# Side-chain replacements in a minibinder against peptidyl-prolyl cis-trans isomerase C

The surface covered by this binder ran from a largely nonpolar patch of loops and short helices, across an exposed strand edge, to strands rich in lysine and arginine. It belongs to peptidyl-prolyl cis-trans isomerase C from Piscirickettsiaceae.

Target sequence: MIHPDSRAKAHHILLESEEAALALIPQIQSLEDFERLAREYSTCPSAKIGGDIGLVKPEVIVAELAEQIFSDLPLNQVLGPFKTVHGYHLVWIKRRHLAG

Starting binder, 80 residues: SKEIELTFFFVPLFQANYDTIMKILNGEETEDTDWEDDEKGEGYLERARAKADFFREQLEEMAVFMEEHREEFEELARRR

Predicted complex (target, then binder):
């Protein structure tokens, strides 16, 4: 489905509940907001660097998240919450290339 | 456990990022290193080095954790 040469640059916030994720969305008007809230609330180690997960390839993330990131969802705004086995993700996509 | 599953999820992501940043710091050009050029400007190499340090530190901590729980990670890898 997703071409393996697809790439994205993204940030994310990982939260344990949908309610926690929904509460953050209205507070995010910029990447700076996203980064601040990631540092404060995200349970992922990337919280230490504002949720920056850097260059994302389809094969290195869980399929449910890859399907959302490597789609036609808009860039440069908060997306989510997306459920995975790890919890609920908010995502911010800075740049994306869909191959194939 | 949840911590084991999160570690399994993030190791490949952090390793790939570390590898790409090290290529940038070594002066290599690849298709992947072009993805960092949208943040170029004053302090770019310092920021790249700080990111590499972060990813290296996280991977080292994860390696210790994975060794402490080796059987659990081997079982999880078999199911993947």
């Amino acid at each position: 489905m997703i071409h393996p040469d697809s790439r994205a640059k993204a940030h994310h916030i990982l939260l344990e509940s949908e309610e926690a994720a929904l509460a953050l969305i209205p507070q995010i008007q910029s990447l700076e907001d996203f980064e601040r809230l990631a540092r404060e609330y995200s349970t992922c180690p990337s919280a230490k660097i504002g949720g920056d997960i850097g260059l994302v390839k389809p094969e290195v993330i869980v399929a449910e998240l890859a399907e959302q990131i490597f789609s036609d969802l808009p860039l440069n705004q908060v997306l989510g919450p997306f459920k995975t086995v790890h919890g609920y993700h908010l995502v911010w996509i800075k740049r994306r290339h869909l191959a194939g | 456990s949840k911590e084991i599953e999160l570690t399994f999820f993030f190791v490949p992501l952090f390793q790939a990022n570390y590898d790409t940043i090290m290529k940038i710091l070594n002066g290599e050009e690849t298709e992947d290193t072009d993805w960092e050029d949208d943040e170029k400007g004053e302090g770019y190499l310092e920021r790249a080095r700080a990111k590499a340090d972060f990813f290296r530190e996280q991977l080292e901590e994860m390696a210790v954790f994975m060794e402490e729980h080796r059987e659990e990670f081997e079982e999880l890898a078999r199911r993947r």

All structures and binding outcomes here are predictions, with no measured affinities behind them.

At the start, the binder's first helix laid Leu6, Phe9, Phe10, Pro12, Leu13 and Phe14 on the nonpolar patch, while its Asn17 hydrogen-bonded to the backbone of target Ile53 and Leu55. The second helix set Trp35 and several acidic residues against the basic strands. The third reached target Lys48, Ile49 and Asp52. Each step was made from, and compared with, the best design so far, called the parent.

1. The replacement p.Ala16Leu came out ahead in the prediction and was carried forward. Ala16, in the first helix, had made no stable contact, whereas leucine reached target Leu55, Lys57 and Val60. Nearby, binder Leu13 gained contact with target Val56. The longer nonpolar side chain probably covered surface that a methyl group could not reach.

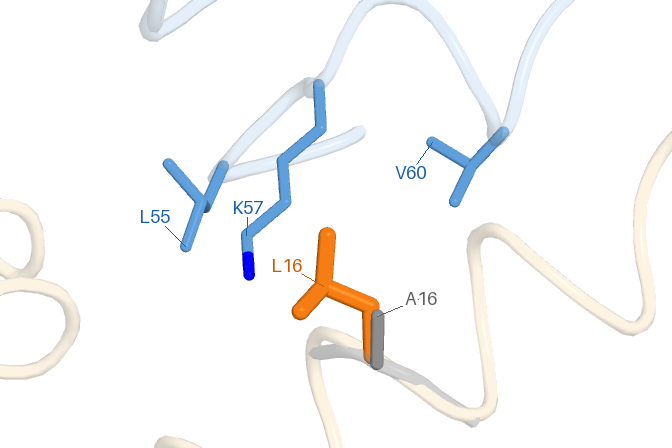
Close-up of p.Ala16Leu with target Leu55, Lys57 and Val60, showing the old side chain in gray, the new one in orange and target residues in blue. In every panel, a dashed line is a polar contact in that particular model; a bond that most other predictions lack is treated as absent in the text.

2. With p.Glu5Asp/p.Phe54Tyr, computed binding stayed about the same, and the parent was kept. Either acid at binder position 5 only grazed target His86. In the third helix, Phe54 had rested against target Lys48 and Ile49; tyrosine kept Ile49 and hydrogen-bonded to the backbone of Pro45 and Ser46. Those bonds may only have repaid the cost of taking a hydroxyl out of water.

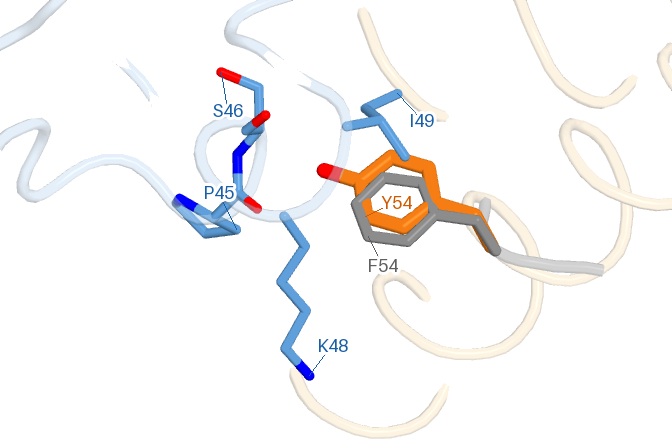
The p.Phe54Tyr replacement beside target Pro45, Ser46, Lys48 and Ile49.

3. The prediction for p.Phe9Leu was roughly level with the parent, which stayed in place. In the first helix, Phe9 had touched target Ile61, Val62, Leu65 and His86, and leucine retained only Val62 and His86. The ring's extra reach apparently added little.

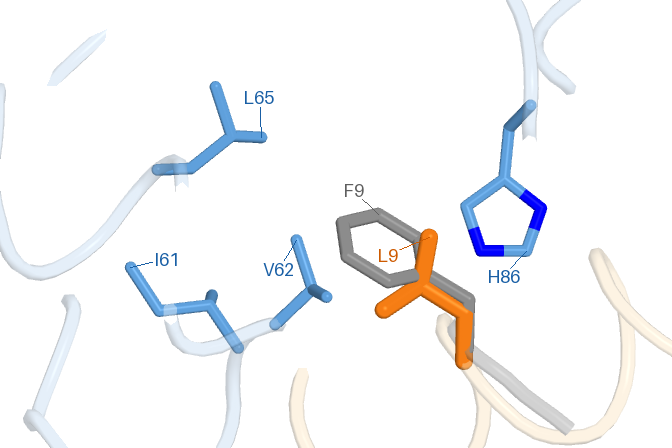
The p.Phe9Leu replacement with target Ile61, Val62, Leu65 and His86.

4. The replacement p.Gln58Leu brought no clear predicted gain or loss and was not kept. Gln58, in the third helix, had skimmed target Pro45 and Lys48. Leucine settled against Pro45, but binder Phe14 lost its contact with that proline, so one nonpolar contact may simply have replaced another.

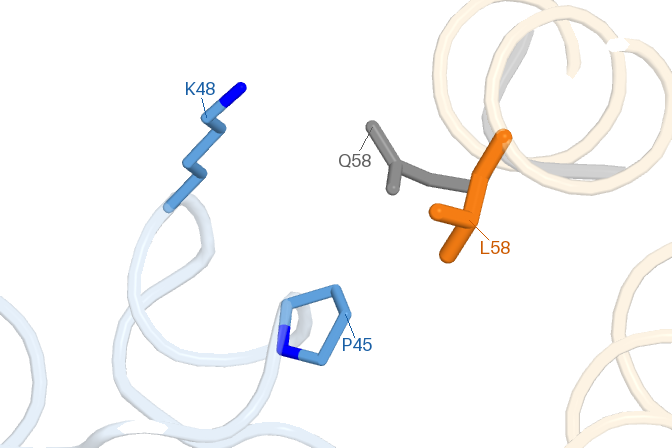
The p.Gln58Leu replacement near target Pro45 and Lys48.

5. Computed binding went down sharply with p.Lys51Glu/p.Phe55Tyr. In the parent's third helix, Lys51 had formed a salt bridge with target Asp52, and Phe55 had leaned on target Ile49. The variant could not be placed reliably, so its contacts were unknown. An acid facing Asp52 or a hydroxyl in a nonpolar spot could each have contributed.

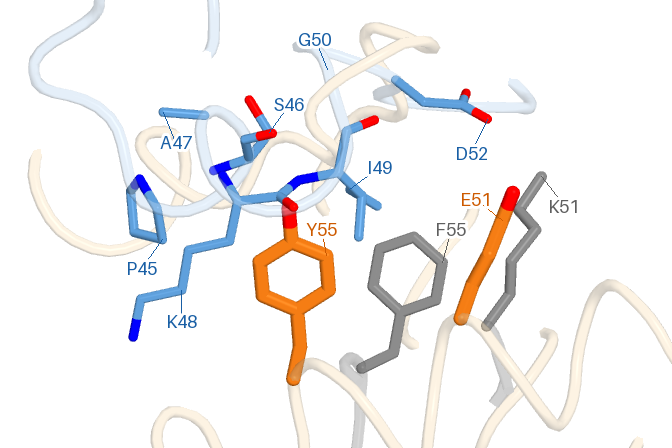
The p.Lys51Glu/p.Phe55Tyr variant laid onto the parent's pose, with target Pro45 through Gly50 and Asp52.

6. The pair p.Trp35Glu/p.Lys51Glu was inferior by the score. Trp35, in the second helix, had spread over target Arg7, Ala8, Lys9, Leu55, Arg95, Arg96 and His97; glutamate merely brushed Arg95. Binder Glu51 faced the like charge of target Asp52, and binder Asp32 traded its former partners for target Lys9. Both lost ring packing and repulsion were plausible causes, and this step did not separate them.

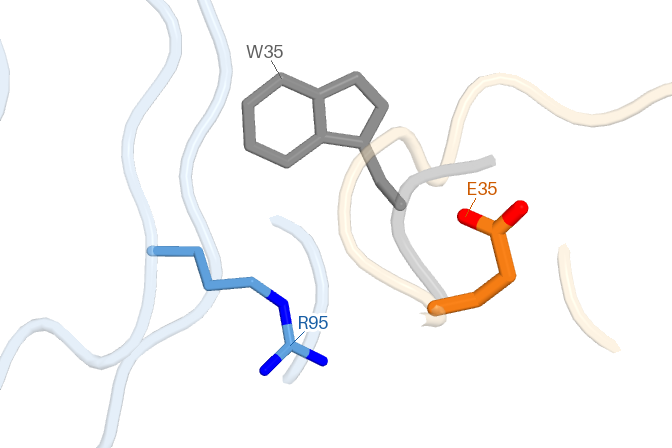
The p.Trp35Glu replacement near target Arg95, with the old binder laid onto the new pose.

7. With p.Glu5Ala/p.Glu36Tyr came a large predicted gain, and both replacements entered the parent. Binder position 5 remained at the fringe, near target His86. In the second helix, Glu36 had formed a salt bridge with target Lys9; tyrosine lay against that lysine instead, and binder Glu39 took up the salt bridge. Lysine can suit both a ring along its carbon chain and an acid at its tip, although the gain could not be assigned to either replacement alone.

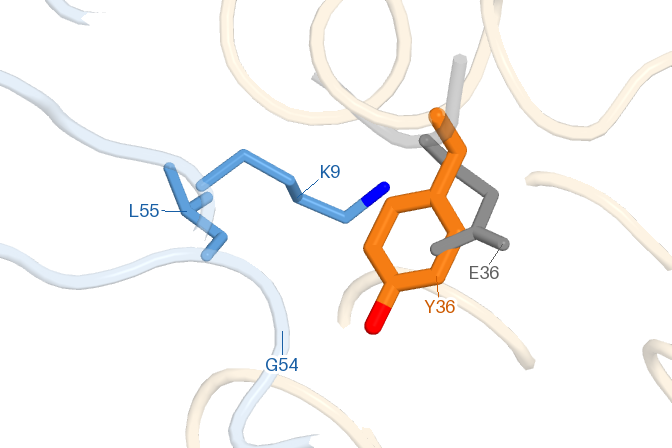
The p.Glu36Tyr replacement with target Lys9, Gly54 and Leu55.

8. The replacement p.Asp34Glu left computed binding essentially unchanged and was not adopted. Either residue at this second-helix position hydrogen-bonded to target Arg95 through its own backbone, which probably explained why side-chain length mattered little.

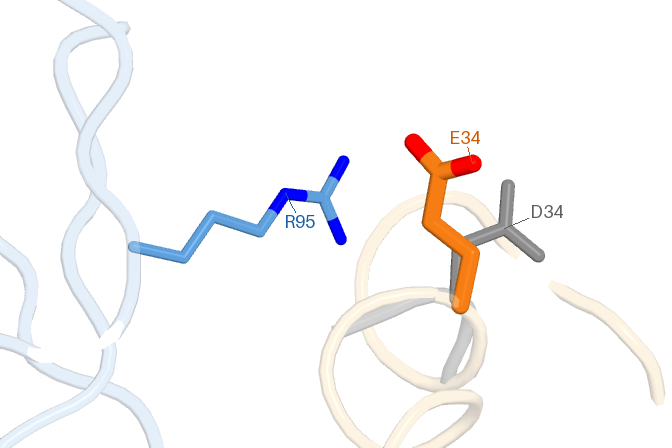
The p.Asp34Glu replacement beside target Arg95.

9. For p.Leu16Gln, the predicted loss was large. Glutamine still touched target Lys57 and Val60, but exchanged leucine's packing against Leu55 for a hydrogen bond to its backbone. Binder Asn17 also lost its packing there. The new bond apparently could not compensate for putting a polar amide where a hydrocarbon had fitted.

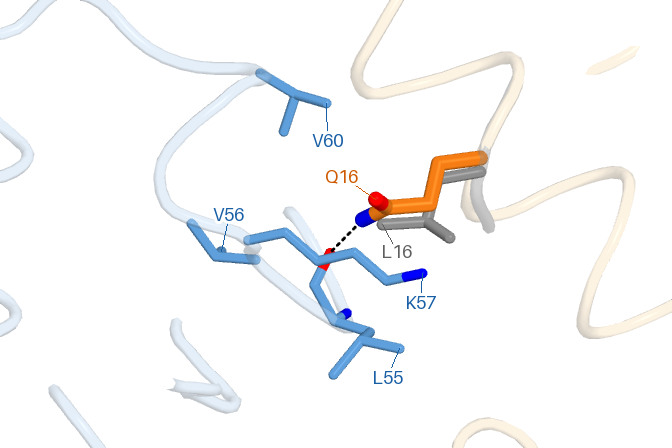
The p.Leu16Gln replacement with target Leu55, Val56, Lys57 and Val60.

10. The replacement p.Glu39Gln was expected to hurt binding. Glu39, in the second helix, had paired with target Lys9 while sitting close to the like charge of Asp52. Neutral glutamine made only glancing contact with these and with Lys94, and binder Leu6 and Phe55 lost contacts elsewhere. The attraction to lysine seemed to have outweighed the nearby repulsion.

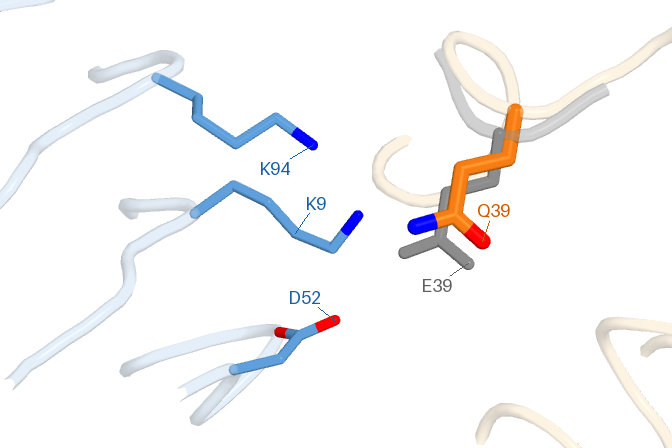
The p.Glu39Gln replacement among target Lys9, Asp52 and Lys94.

11. The variant p.Phe14Arg/p.Lys51Arg came out far behind in the prediction. Phe14, in the first helix, had covered target Pro45; arginine scarcely engaged that area, and binder Phe10 came away from target Cys44 and Pro45. Binder Arg51 preserved the salt bridge with target Asp52. The contacts thus suggested trouble from a charge on the nonpolar patch, though neither replacement was tested alone.

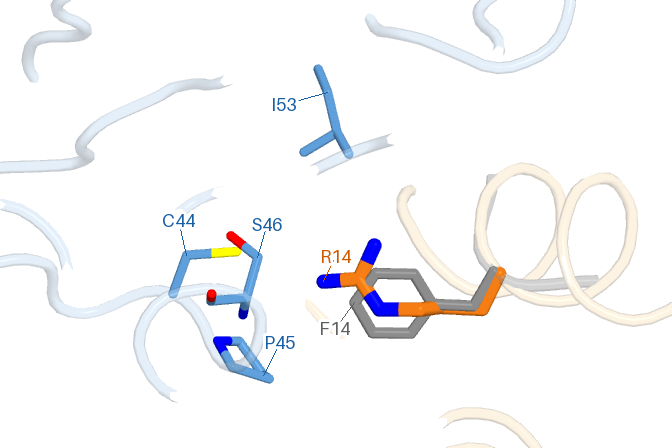
The p.Phe14Arg replacement with target Cys44, Pro45, Ser46 and Ile53.

12. With p.Asp32Glu/p.Tyr36Gln, both in the second helix, computed binding fell steeply. Binder Glu32 kept aspartate's contacts with target Leu55 and Lys57, but the salt bridge to Arg7 passed to binder Glu31. Gln36 hardly reached target Lys9, where tyrosine had lain, and binder Glu39 lost its bridge to that lysine. This fitted a role for the ring at position 36 without proving it.

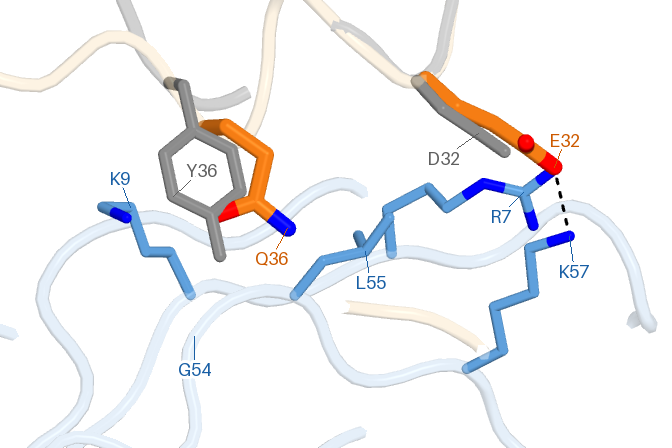
The p.Asp32Glu/p.Tyr36Gln replacements with target Arg7, Lys9, Leu55 and Lys57.

13. The replacement p.Phe10Leu was superior by the score and joined the parent. Leucine met target Cys44 and Pro45, just as phenylalanine had. Along the same helix, Leu13 gained target Ile61, while Phe14 lost target Pro45 and Leu16 lost target Val60. The smaller side chain may have let the helix sit better, but the contacts gave no clear explanation.

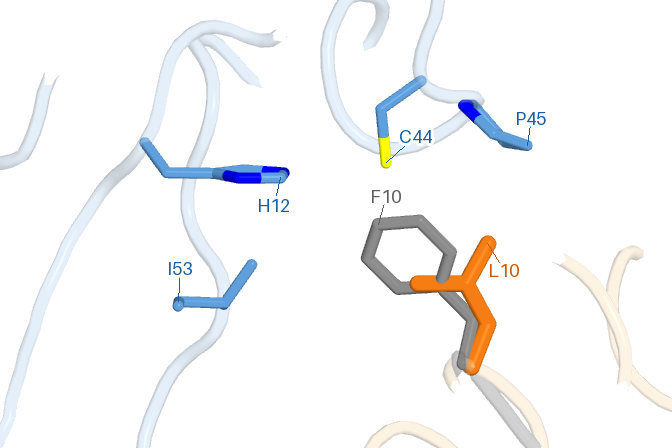
The p.Phe10Leu replacement with target His12, Cys44, Pro45 and Ile53.

14. The first-helix pair p.Leu6Phe/p.Leu16Tyr gave a predicted loss. Phe6 kept target Leu14 and His86 and added Cys44 and Pro45. Tyr16 kept target Leu55 and Lys57, added Val60 and hydrogen-bonded to Arg7. However, binder Leu13, Asp32 and Phe55 lost their respective contacts with target Val56, Lys57 and Ile49. The larger rings may have won local contacts at the expense of the overall fit.

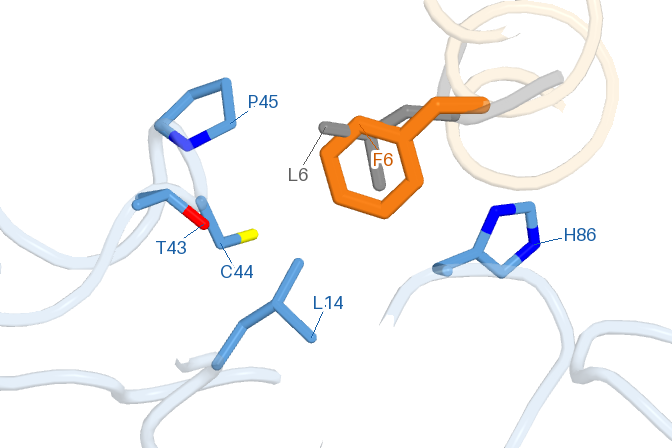
The p.Leu6Phe replacement with target Leu14, Cys44, Pro45 and His86.

15. The combination p.Leu13Trp/p.Tyr36Glu was expected to hurt binding greatly. Binder Leu13 had nestled among target Ile53, Val56 and Ile61. Tryptophan touched Cys44 and Ile53 instead, bonding to the latter's backbone, while binder Leu6, Pro12 and Asn17 lost packing. Binder Glu36 made only faint contact with target Lys9. Crowding in the first helix, loss of the tyrosine ring, or both could have been responsible.

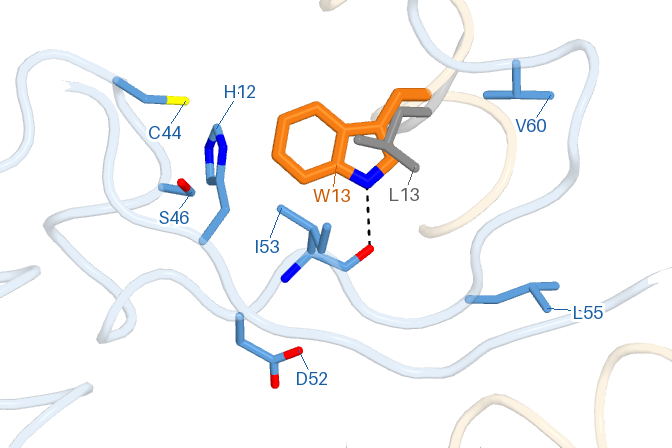
The p.Leu13Trp replacement with target Cys44, Ile53, Leu55 and Val60.

16. With p.Leu6Gln/p.Leu16Phe, the design came out behind in the prediction. Polar Gln6 only skirted target Leu14 and His86, where leucine had sat closely. Phe16 added target Val60 to Leu55 and Lys57, but the same contacts disappeared elsewhere as in step 14. That recurrence hinted that a ring at position 16 disturbed the fit, although position 6 changed both times.

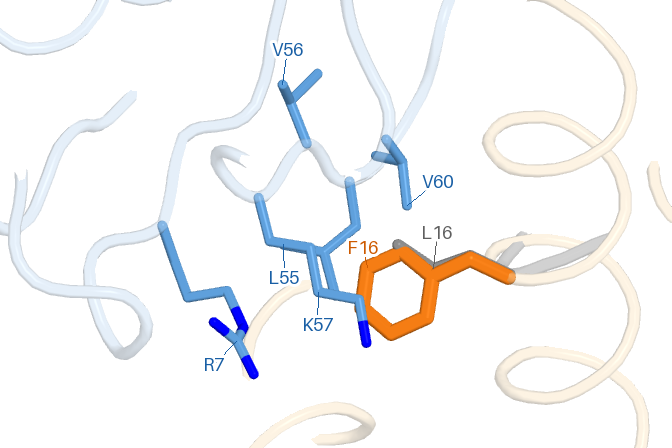
The p.Leu16Phe replacement with target Arg7, Leu55, Val56, Lys57 and Val60.

The best design was the one from step 13, carrying p.Glu5Ala/p.Phe10Leu/p.Ala16Leu/p.Glu36Tyr. It came out far ahead of the start in the prediction, with a confidently modelled interface.

Final binder: SKEIALTFFLVPLFQLNYDTIMKILNGEETEDTDWYDDEKGEGYLERARAKADFFREQLEEMAVFMEEHREEFEELARRR

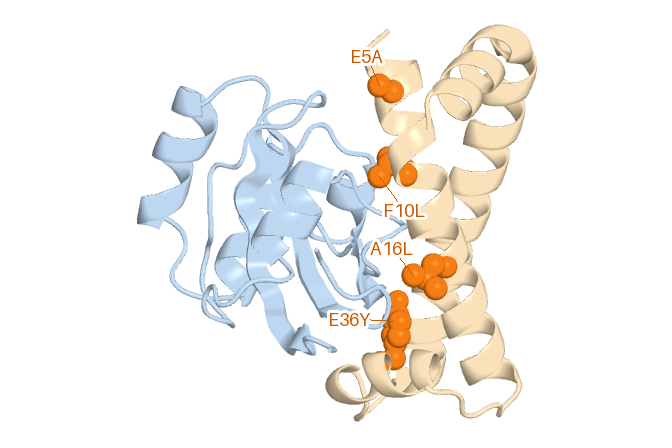
The whole final complex, with the target in pale blue, the binder in pale orange and the side chains that differ from the start as orange spheres.

On the target's nonpolar patch, the predictions favored medium-sized hydrophobic side chains. Leucine surpassed alanine and glutamine at binder position 16, surpassed phenylalanine at 10 and roughly matched it at 9. Leu6, Leu13 and Phe14 looked worth keeping, though only paired replacements tested them. Binder Asn17, never varied, supplied hydrogen bonds to the strand edge.

On the basic strands, the predictions favored aromatic rings supported by acids: binder Trp35 across the sheet, with Tyr36 and Glu39 sharing target Lys9. In the third helix, the favored design kept Lys51 opposite target Asp52, and Phe54 and Phe55 against target Ile49. The replacements tried at binder positions 34 and 58 made little difference.

The predictions disfavored variants that put polar or charged groups on the nonpolar patch, enlarged the first helix's leucines into rings, removed the rings at 35 or 36, neutralized Glu39 or placed an acid at 51. Added contacts and hydrogen bonds did not by themselves raise computed binding.